Biochemist: The target is the Hypervirulence associated protein TUDOR domain-containing protein from Onygenales: MPRRRPQTPTPPDLPDPPSGSEKKENYVAGDKVYFVLQGGIEWRTGSISNKTSSTLMAVVIDDETEAEENIRTEYIRLRKP

The starting nanobody, numbered sequentially along the chain, is: QVQLVESGGGVVQPGRSLRLSCAASGLTISRGTMGWYRQAPGKQRELVASIKGRSGETNYADSVKGRFTISRDNSKNTMYLQMNSLKPEDTAVYYCAKERRLQSGSTETYWGQGTQVTVSS

Predicted complex (target, then binder):
């Protein structure tokens, strides 16, 4: 049966994850990852900075800014070396 | 759960050196901006030194240039502040911090609990 309380926004259909990536049950600081920004359509690269909630990880984006975003774990995949 | 734990503070005579350590857990120090701040009694907290995770670029307050050196050991997930030629005006609580820069351009900061440095005769 569907839940009755208001839901968080449904994630968009994700594009196919990059080759060699995989879901991880529990990401840890320092993990190298692919991720999709909220509202985004492409997998980007970054690193896990820290956990911010039960469902969110702070990801440092691989660019010159090193900006961080809270990313839902379902939008994250571990990068293999 | 993020934890930043400072250590290495103490009471020292002027002209001596101390090395502060900041051990991080639940948070990587290899990316983003890390820094040391200090707060003397009755004064506002001020930036002492910072290091950018990617480039390794450092910045120092004018009052500590040439005397203090920020560094880090990514394998130990630990940041350091080497403080040489200490002066009484360096007396303060020293805080380790991680600056989180959001894509909006705003910043948030994770703070350690602080370690006391006292420079006196």
């Amino acid at each position: 049966m569907p839940r009755r309380r208001p839901q968080t926004p449904t994630p968009p259909d994700l594009p196919d994850p990059p080759s060699g990536s995989e879901k991880k049950e529990n990401y840890v600081a320092g993990d190298k990852v692919y991720f999709v920004l909220q509202g985004g359509i492409e997998w980007r690269t970054g690193s896990i900075s820290n956990k911010t909630s039960s469902t969110l990880m702070a990801v440092v984006i691989d660019d010159e800014t090193e900006a961080e975003e809270n990313i839902r774990t379902e939008y994250i995949r571990l990068r293999k070396p | 759960q993020v934890q930043l734990v400072e250590s290495g503070g103490g009471v020292v005579q002027p002209g001596r050196s101390l090395r502060l350590s900041c051990a991080a857990s639940g948070l990587t120090i290899s990316r983003g901006t890390m820094g040391w701040y200090r707060q003397a009694p009755g004064k506002q907290r001020e930036l002492v030194a910072s290091i950018k995770g990617r480039s390794g670029e450092t910045n120092y307050a004018d009052s500590v240039k040439g005397r203090f050196t920020i560094s880090r050991d990514n394998s130990k997930n630990t940041m350091y502040l080497q403080m040489n030629s200490l002066k009484p005006e360096d007396t303060a609580v020293y805080y380790c911090a991680k600056e989180r820069r959001l894509q909006s351009g705003s910043t948030e900061t994770y703070w350690g609990q602080g370690t006391q440095v006292t420079v006196s005769s």

Structural biologist: Every structure here, like every gain, loss or neutral effect, is computed rather than measured.

Biochemist: What does R100N do in the binder's CDR3?

Structural biologist: Its predicted effect is negative. In the starting design, our template, Arg100 lies against the target's Glu68, forms a salt bridge with it and hydrogen-bonds to Asn70. The variant cannot be placed reliably on the target. Asparagine is short and uncharged, so it probably cannot do the same work.

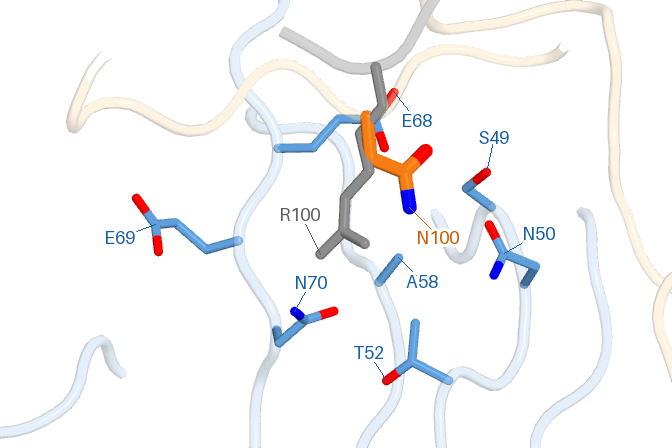
R100N, with the old side chain in gray, the new one in orange and target residues, including Glu68 and Asn70, in blue. Here and below, any dashes link polar atoms that lie close in one sampled model; some don't hold up in repeat predictions, and the text doesn't count them.

Biochemist: And G32S, in CDR1?

Structural biologist: That variant is inferior to the template by the score. The backbone of Gly32 hydrogen-bonds to the target's Glu66, whereas serine yields no dependable pose. Even a small side chain may crowd this spot or disfavor the loop's conformation.

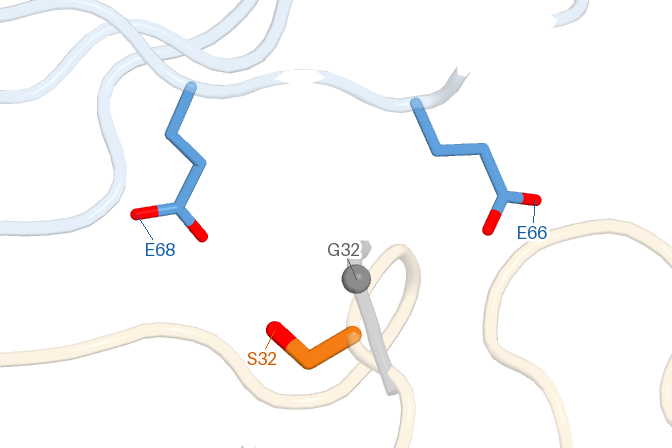
G32S beside target residues Glu66 and Glu68.

Biochemist: What about K98Y, in CDR3?

Structural biologist: The predicted effect is negative. Lys98 hydrogen-bonds to the target's Ser49 and forms a salt bridge with Glu68, both strand residues. With tyrosine, the binder's placement becomes uncertain. I infer that a bulky neutral ring is a poor substitute for a flexible cation beside that carboxylate.

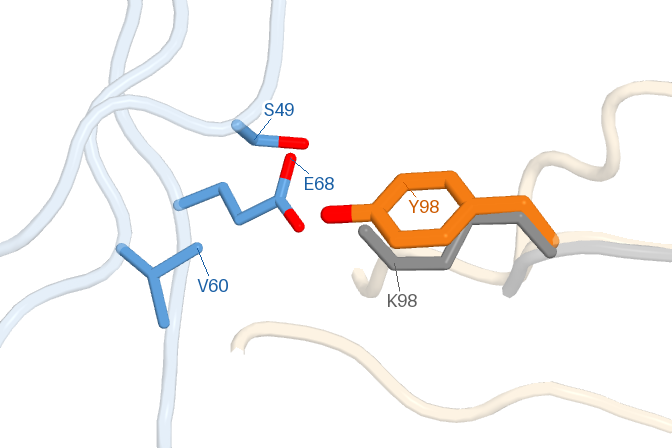
K98Y laid onto the template's pose, with target residues Ser49, Val60 and Glu68.

Biochemist: How does T28H fare in CDR1?

Structural biologist: By the score, it is inferior. Thr28 rests against the target's Ala29 and Ser49, and shares a backbone-to-backbone hydrogen bond with Ser49. Histidine gives no trustworthy pose to inspect, but its ring may be too large where the two backbones come so close.

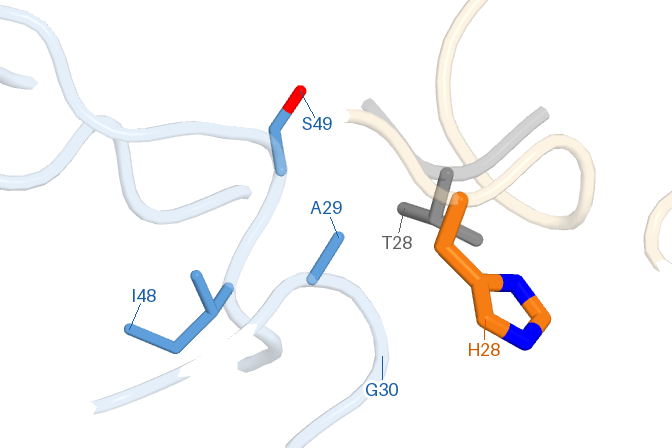
T28H with target residues Ala29, Gly30, Ile48 and Ser49.

Biochemist: What happens with Q103R, in CDR3?

Structural biologist: The predicted effect is about neutral. Gln103 touches the target's Ile61 and Glu69, with a backbone hydrogen bond to Glu69. Arginine still touches both, reaches Leu37, forms a salt bridge with Glu69 and pairs its backbone with that of Glu68. The binder's Leu102 also settles against Glu68, while its Arg54, in CDR2, loses a hydrogen bond to the backbone of target Asp63. The added contacts bring no clear benefit, so the template keeps glutamine.

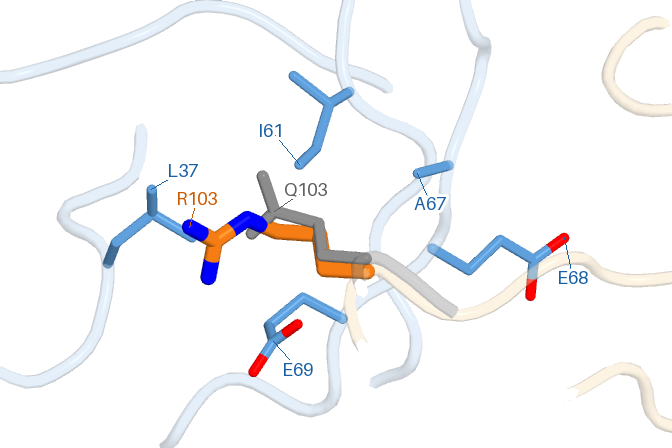
Q103R with target residues Leu37, Ile61, Glu68 and Glu69.

Biochemist: And G32K, back in CDR1?

Structural biologist: It is inferior by the score. No convincing pose emerges, so the backbone bond from Gly32 to the target's Glu66 cannot be assumed to survive. Lysine might seem suited to this acidic neighborhood, but together with serine it suggests that the position needs glycine's small size or flexibility.

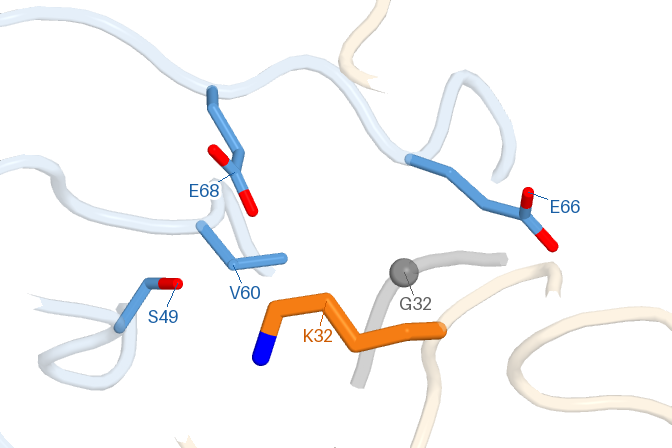
G32K with target residues Ser49, Val60, Glu66 and Glu68.

Biochemist: How does R100K compare with the template?

Structural biologist: They are roughly level by the score, and arginine stays. Lysine keeps the contact with target Glu68 and the hydrogen bond to Asn70, though not the salt bridge. The binder's Arg31 and Gln103 gain contact with target Glu66 and Ala67 respectively, while its Arg54 loses the Asp63 bond and its packing against Glu66. Compared with asparagine, this suggests that a long, positive side chain matters more than that particular salt bridge.

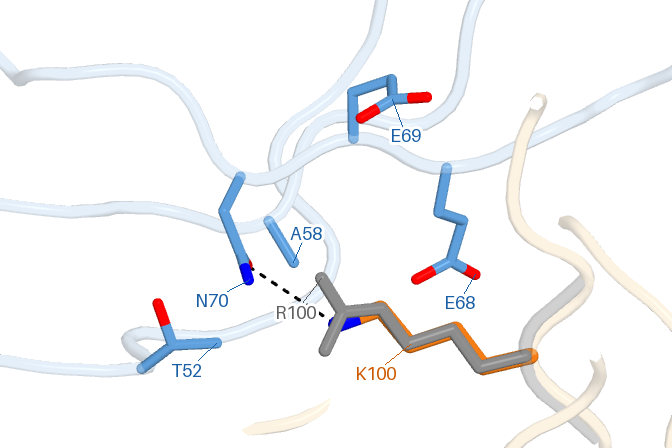
R100K with target residues Thr52, Ala58, Glu68 and Asn70.

Biochemist: What does R31I do in CDR1?

Structural biologist: It has a negative predicted effect. Arg31 forms salt bridges with the target's loop residues Asp62 and Glu66, lies against Val60, and hydrogen-bonds to Ser47 and the backbone of Ile61. The isoleucine variant has no reliable placement, plausibly because a hydrocarbon side chain cannot replace that polar network.

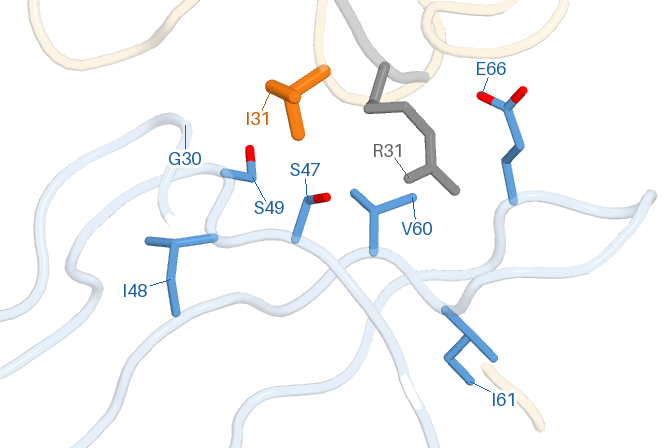
R31I with target residues Ser47, Val60, Ile61 and Glu66.

Biochemist: What about T28K?

Structural biologist: This variant is inferior by the score. Where threonine fits against the target's Ala29 and Ser49 and pairs with the Ser49 backbone, lysine leaves the pose unresolved. Like histidine, it may be too large for the site.

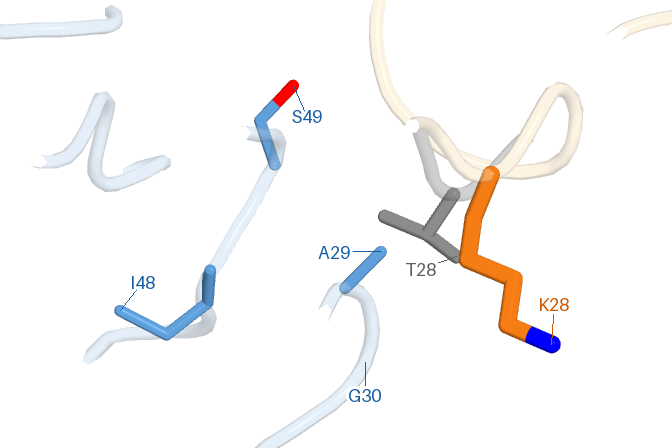
T28K with target residues Ala29, Gly30, Ile48 and Ser49.

Biochemist: And T28N?

Structural biologist: It is far superior by the score and becomes the template. Asn28 keeps the backbone bond to target Ser49 and the contact with Ala29, but leans on Gly30 in place of Ser49. Elsewhere, the binder's Arg31 gains packing against target Glu66, and Arg54 trades its Asp63 bond and Glu66 packing for a salt bridge with Asp62. The binder's Arg100 takes over from Lys98 in hydrogen-bonding to Ser49. A compact amide seems to fit where histidine and lysine do not, perhaps letting the whole interface settle differently.

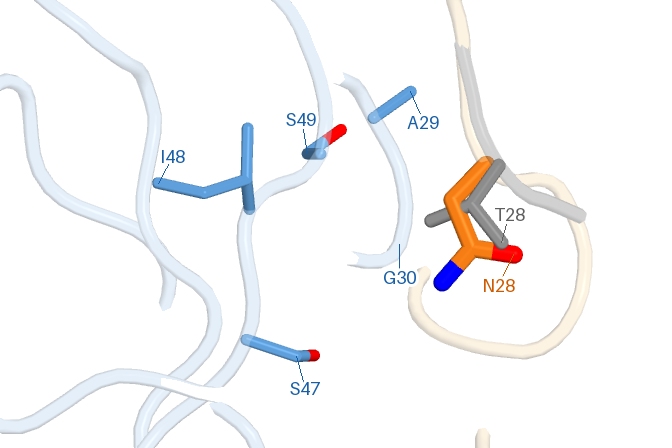
T28N with target residues Ala29, Gly30 and Ser49.

Biochemist: On that template, what does L102F do in CDR3?

Structural biologist: The predicted effect is positive, and the mutation is carried forward. Leu102 only grazes the target strand from Glu68 to Asn70, whereas Phe102 rests against Glu69, perhaps covering the nonpolar part of that side chain with its broad ring. The binder's Leu27 gains contact with target Ser49, and its Tyr110 with Asn50. Arg100 moves its hydrogen bonding from target Ser49 and Asn50 to Asn70, and Arg54 loses its bridge to Asp62.

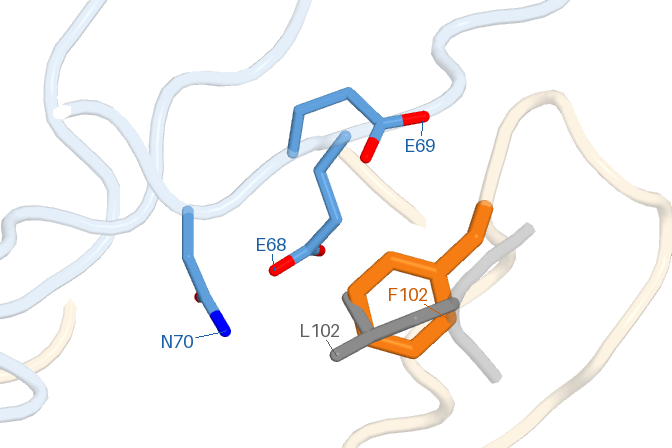
L102F with target residues Glu68, Glu69 and Asn70.

Biochemist: How does Y110T fare, further along CDR3?

Structural biologist: It is far inferior by the score. Tyr110 lies against the target's Asn50 and hydrogen-bonds to it, while threonine makes no lasting contact, probably for lack of reach. The binder's Leu27 also loses target Ser49, and Arg100 switches from Asn70 to Asn50. New contacts from Lys98 to target Ser49 and from Phe102 to Glu68 evidently do not compensate.

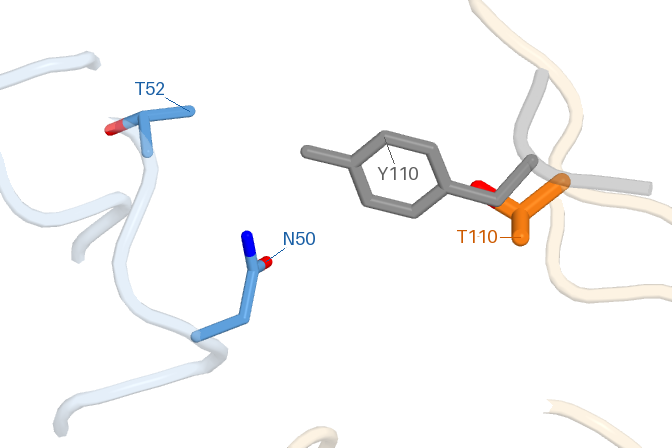
Y110T with target residues Asn50 and Thr52.

Biochemist: What happens with Q103W?

Structural biologist: The predicted effect is strongly negative. Tryptophan keeps the contact with target Ile61, adds Leu37 and Ala67, and pairs its backbone with that of Glu68, but gives up glutamine's contacts with Glu69. The binder's Phe102 gains contact with target Glu68, while Leu27 loses its packing against Ser49, Tyr110 its packing against Asn50, and Arg100 its bond to Asn70. Arginine retains Glu69 and is tolerated on the earlier template, so the rigid indole may be shifting the loop unfavorably.

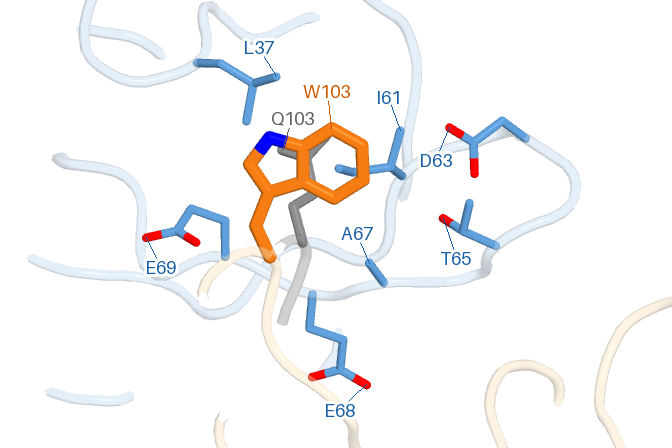
Q103W with target residues Leu37, Ile61, Ala67, Glu68 and Glu69.

Biochemist: And G26N, in CDR1?

Structural biologist: This variant is superior by the score and becomes the template. Both glycine and asparagine merely brush the target around Ala29, Ser49 and Asn50, so direct contacts do not explain the gain. The binder's Arg54 regains its bridge to target Asp62, and Arg100 bonds to Ser49 and Asn50 in place of Asn70. Meanwhile, the binder's Leu27 and Tyr110 lose their packing against Ser49 and Asn50 respectively. An indirect effect on loop shape is possible.

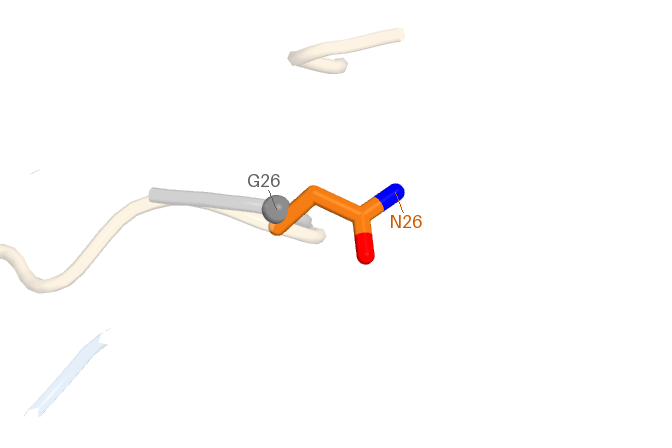
G26N, with no target residue close enough to be drawn.

Biochemist: What about E108D, in CDR3?

Structural biologist: Its predicted effect is negative. Neither glutamate nor aspartate holds a steady contact with the target. Yet the binder's Arg31 loses its bond to the backbone of target Ile61, and Arg100 loses its bonds to Ser49 and Asn50. Shortening the side chain may disturb how the binder supports its contact residues, even with the charge unchanged.

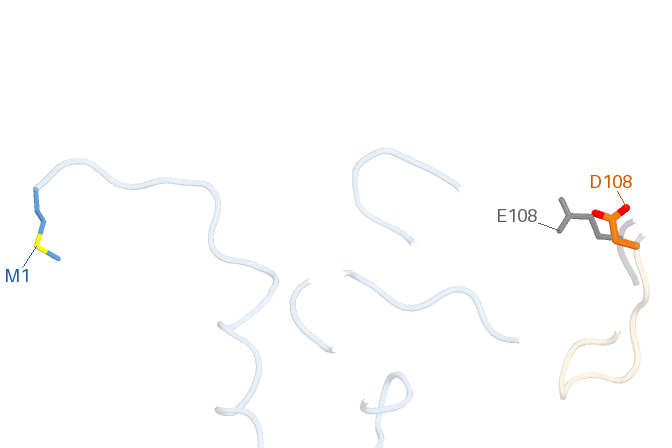
E108D with target residue Met1.

Biochemist: How does F102I compare?

Structural biologist: By the score, it is inferior to the template. Isoleucine still touches the target's Glu69, and the binder's Glu108 gains a hydrogen bond to Asn70. However, the backbone bonds from binder Gly32 to target Glu66 and from binder Arg101 to target Glu68 disappear, as does the contact of Gln103 with Ile61. Since leucine also trails phenylalanine, the ring's shape probably contributes something beyond hydrophobicity.

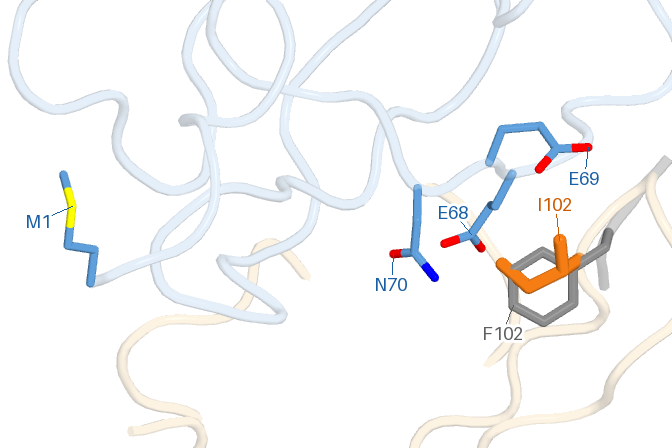
F102I with target residues Met1, Glu68, Glu69 and Asn70.

Biochemist: What does Y110N do?

Structural biologist: It has a large negative predicted effect. In this template Tyr110 only skims the target's Asn50 and Thr52, and asparagine has no persistent contact. The binder's Asn28 and Lys98 gain contacts with target Ser49, and Gln103 moves its backbone bond from Glu69 to Glu68. These changes hardly explain so large a drop. As threonine also fares badly, the aromatic ring may help support CDR3 itself.

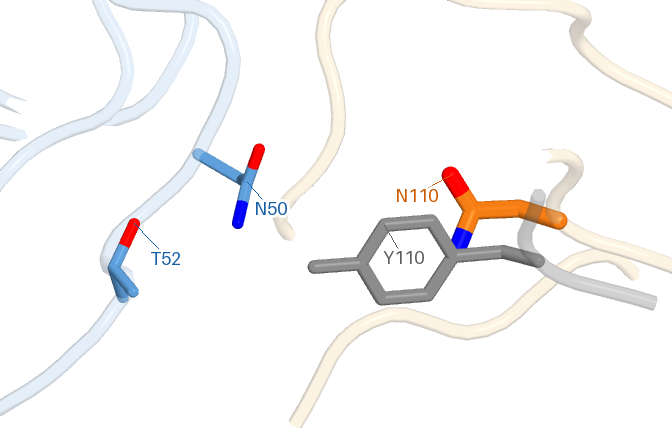
Y110N with target residues Asn50 and Thr52.

Biochemist: Which design ranks highest overall?

Structural biologist: The one carrying G26N, T28N and L102F. It is far superior to the start by the score, and its interface is predicted with confidence. Its sequence is: QVQLVESGGGVVQPGRSLRLSCAASNLNISRGTMGWYRQAPGKQRELVASIKGRSGETNYADSVKGRFTISRDNSKNTMYLQMNSLKPEDTAVYYCAKERRFQSGSTETYWGQGTQVTVSS

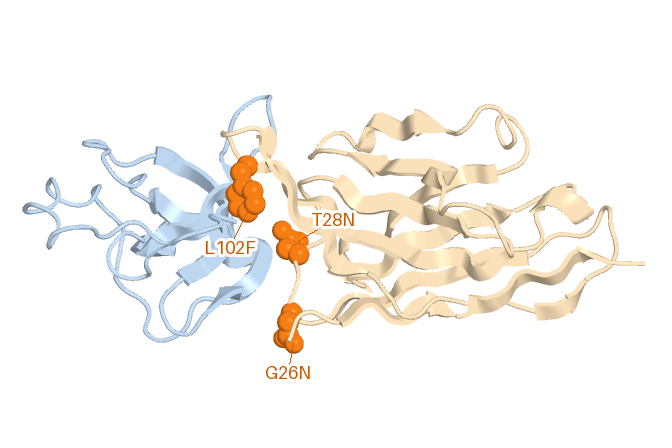
The whole final complex, with the target in pale blue, the binder in pale orange and the side chains from G26N, T28N and L102F as orange spheres.

Biochemist: So what does this target want from a binder?

Structural biologist: The predictions favor long, positive side chains facing its acidic surface: binder Arg31 at Asp62 and Glu66, Arg54 at Asp62, and Lys98 and Arg100 at Glu68, with lysine tolerated at position 100. They also favor close backbone contact, from binder Asn28, Gly32, Arg101 and Gln103 to target Ser49, Glu66, Glu68 and Glu69 respectively.

Within the binder, the preferred choices are a compact asparagine at 28, glycine at 32, phenylalanine at 102, and a flexible polar residue, glutamine or arginine, at 103. Asn26, Glu108 and especially Tyr110 are favored despite little direct contact in the final model. The predictions argue against removing the positive charges at 31, 98 or 100, putting large side chains at 28, replacing Gly32, placing tryptophan at 103, or giving up the aromatic rings at 102 and 110.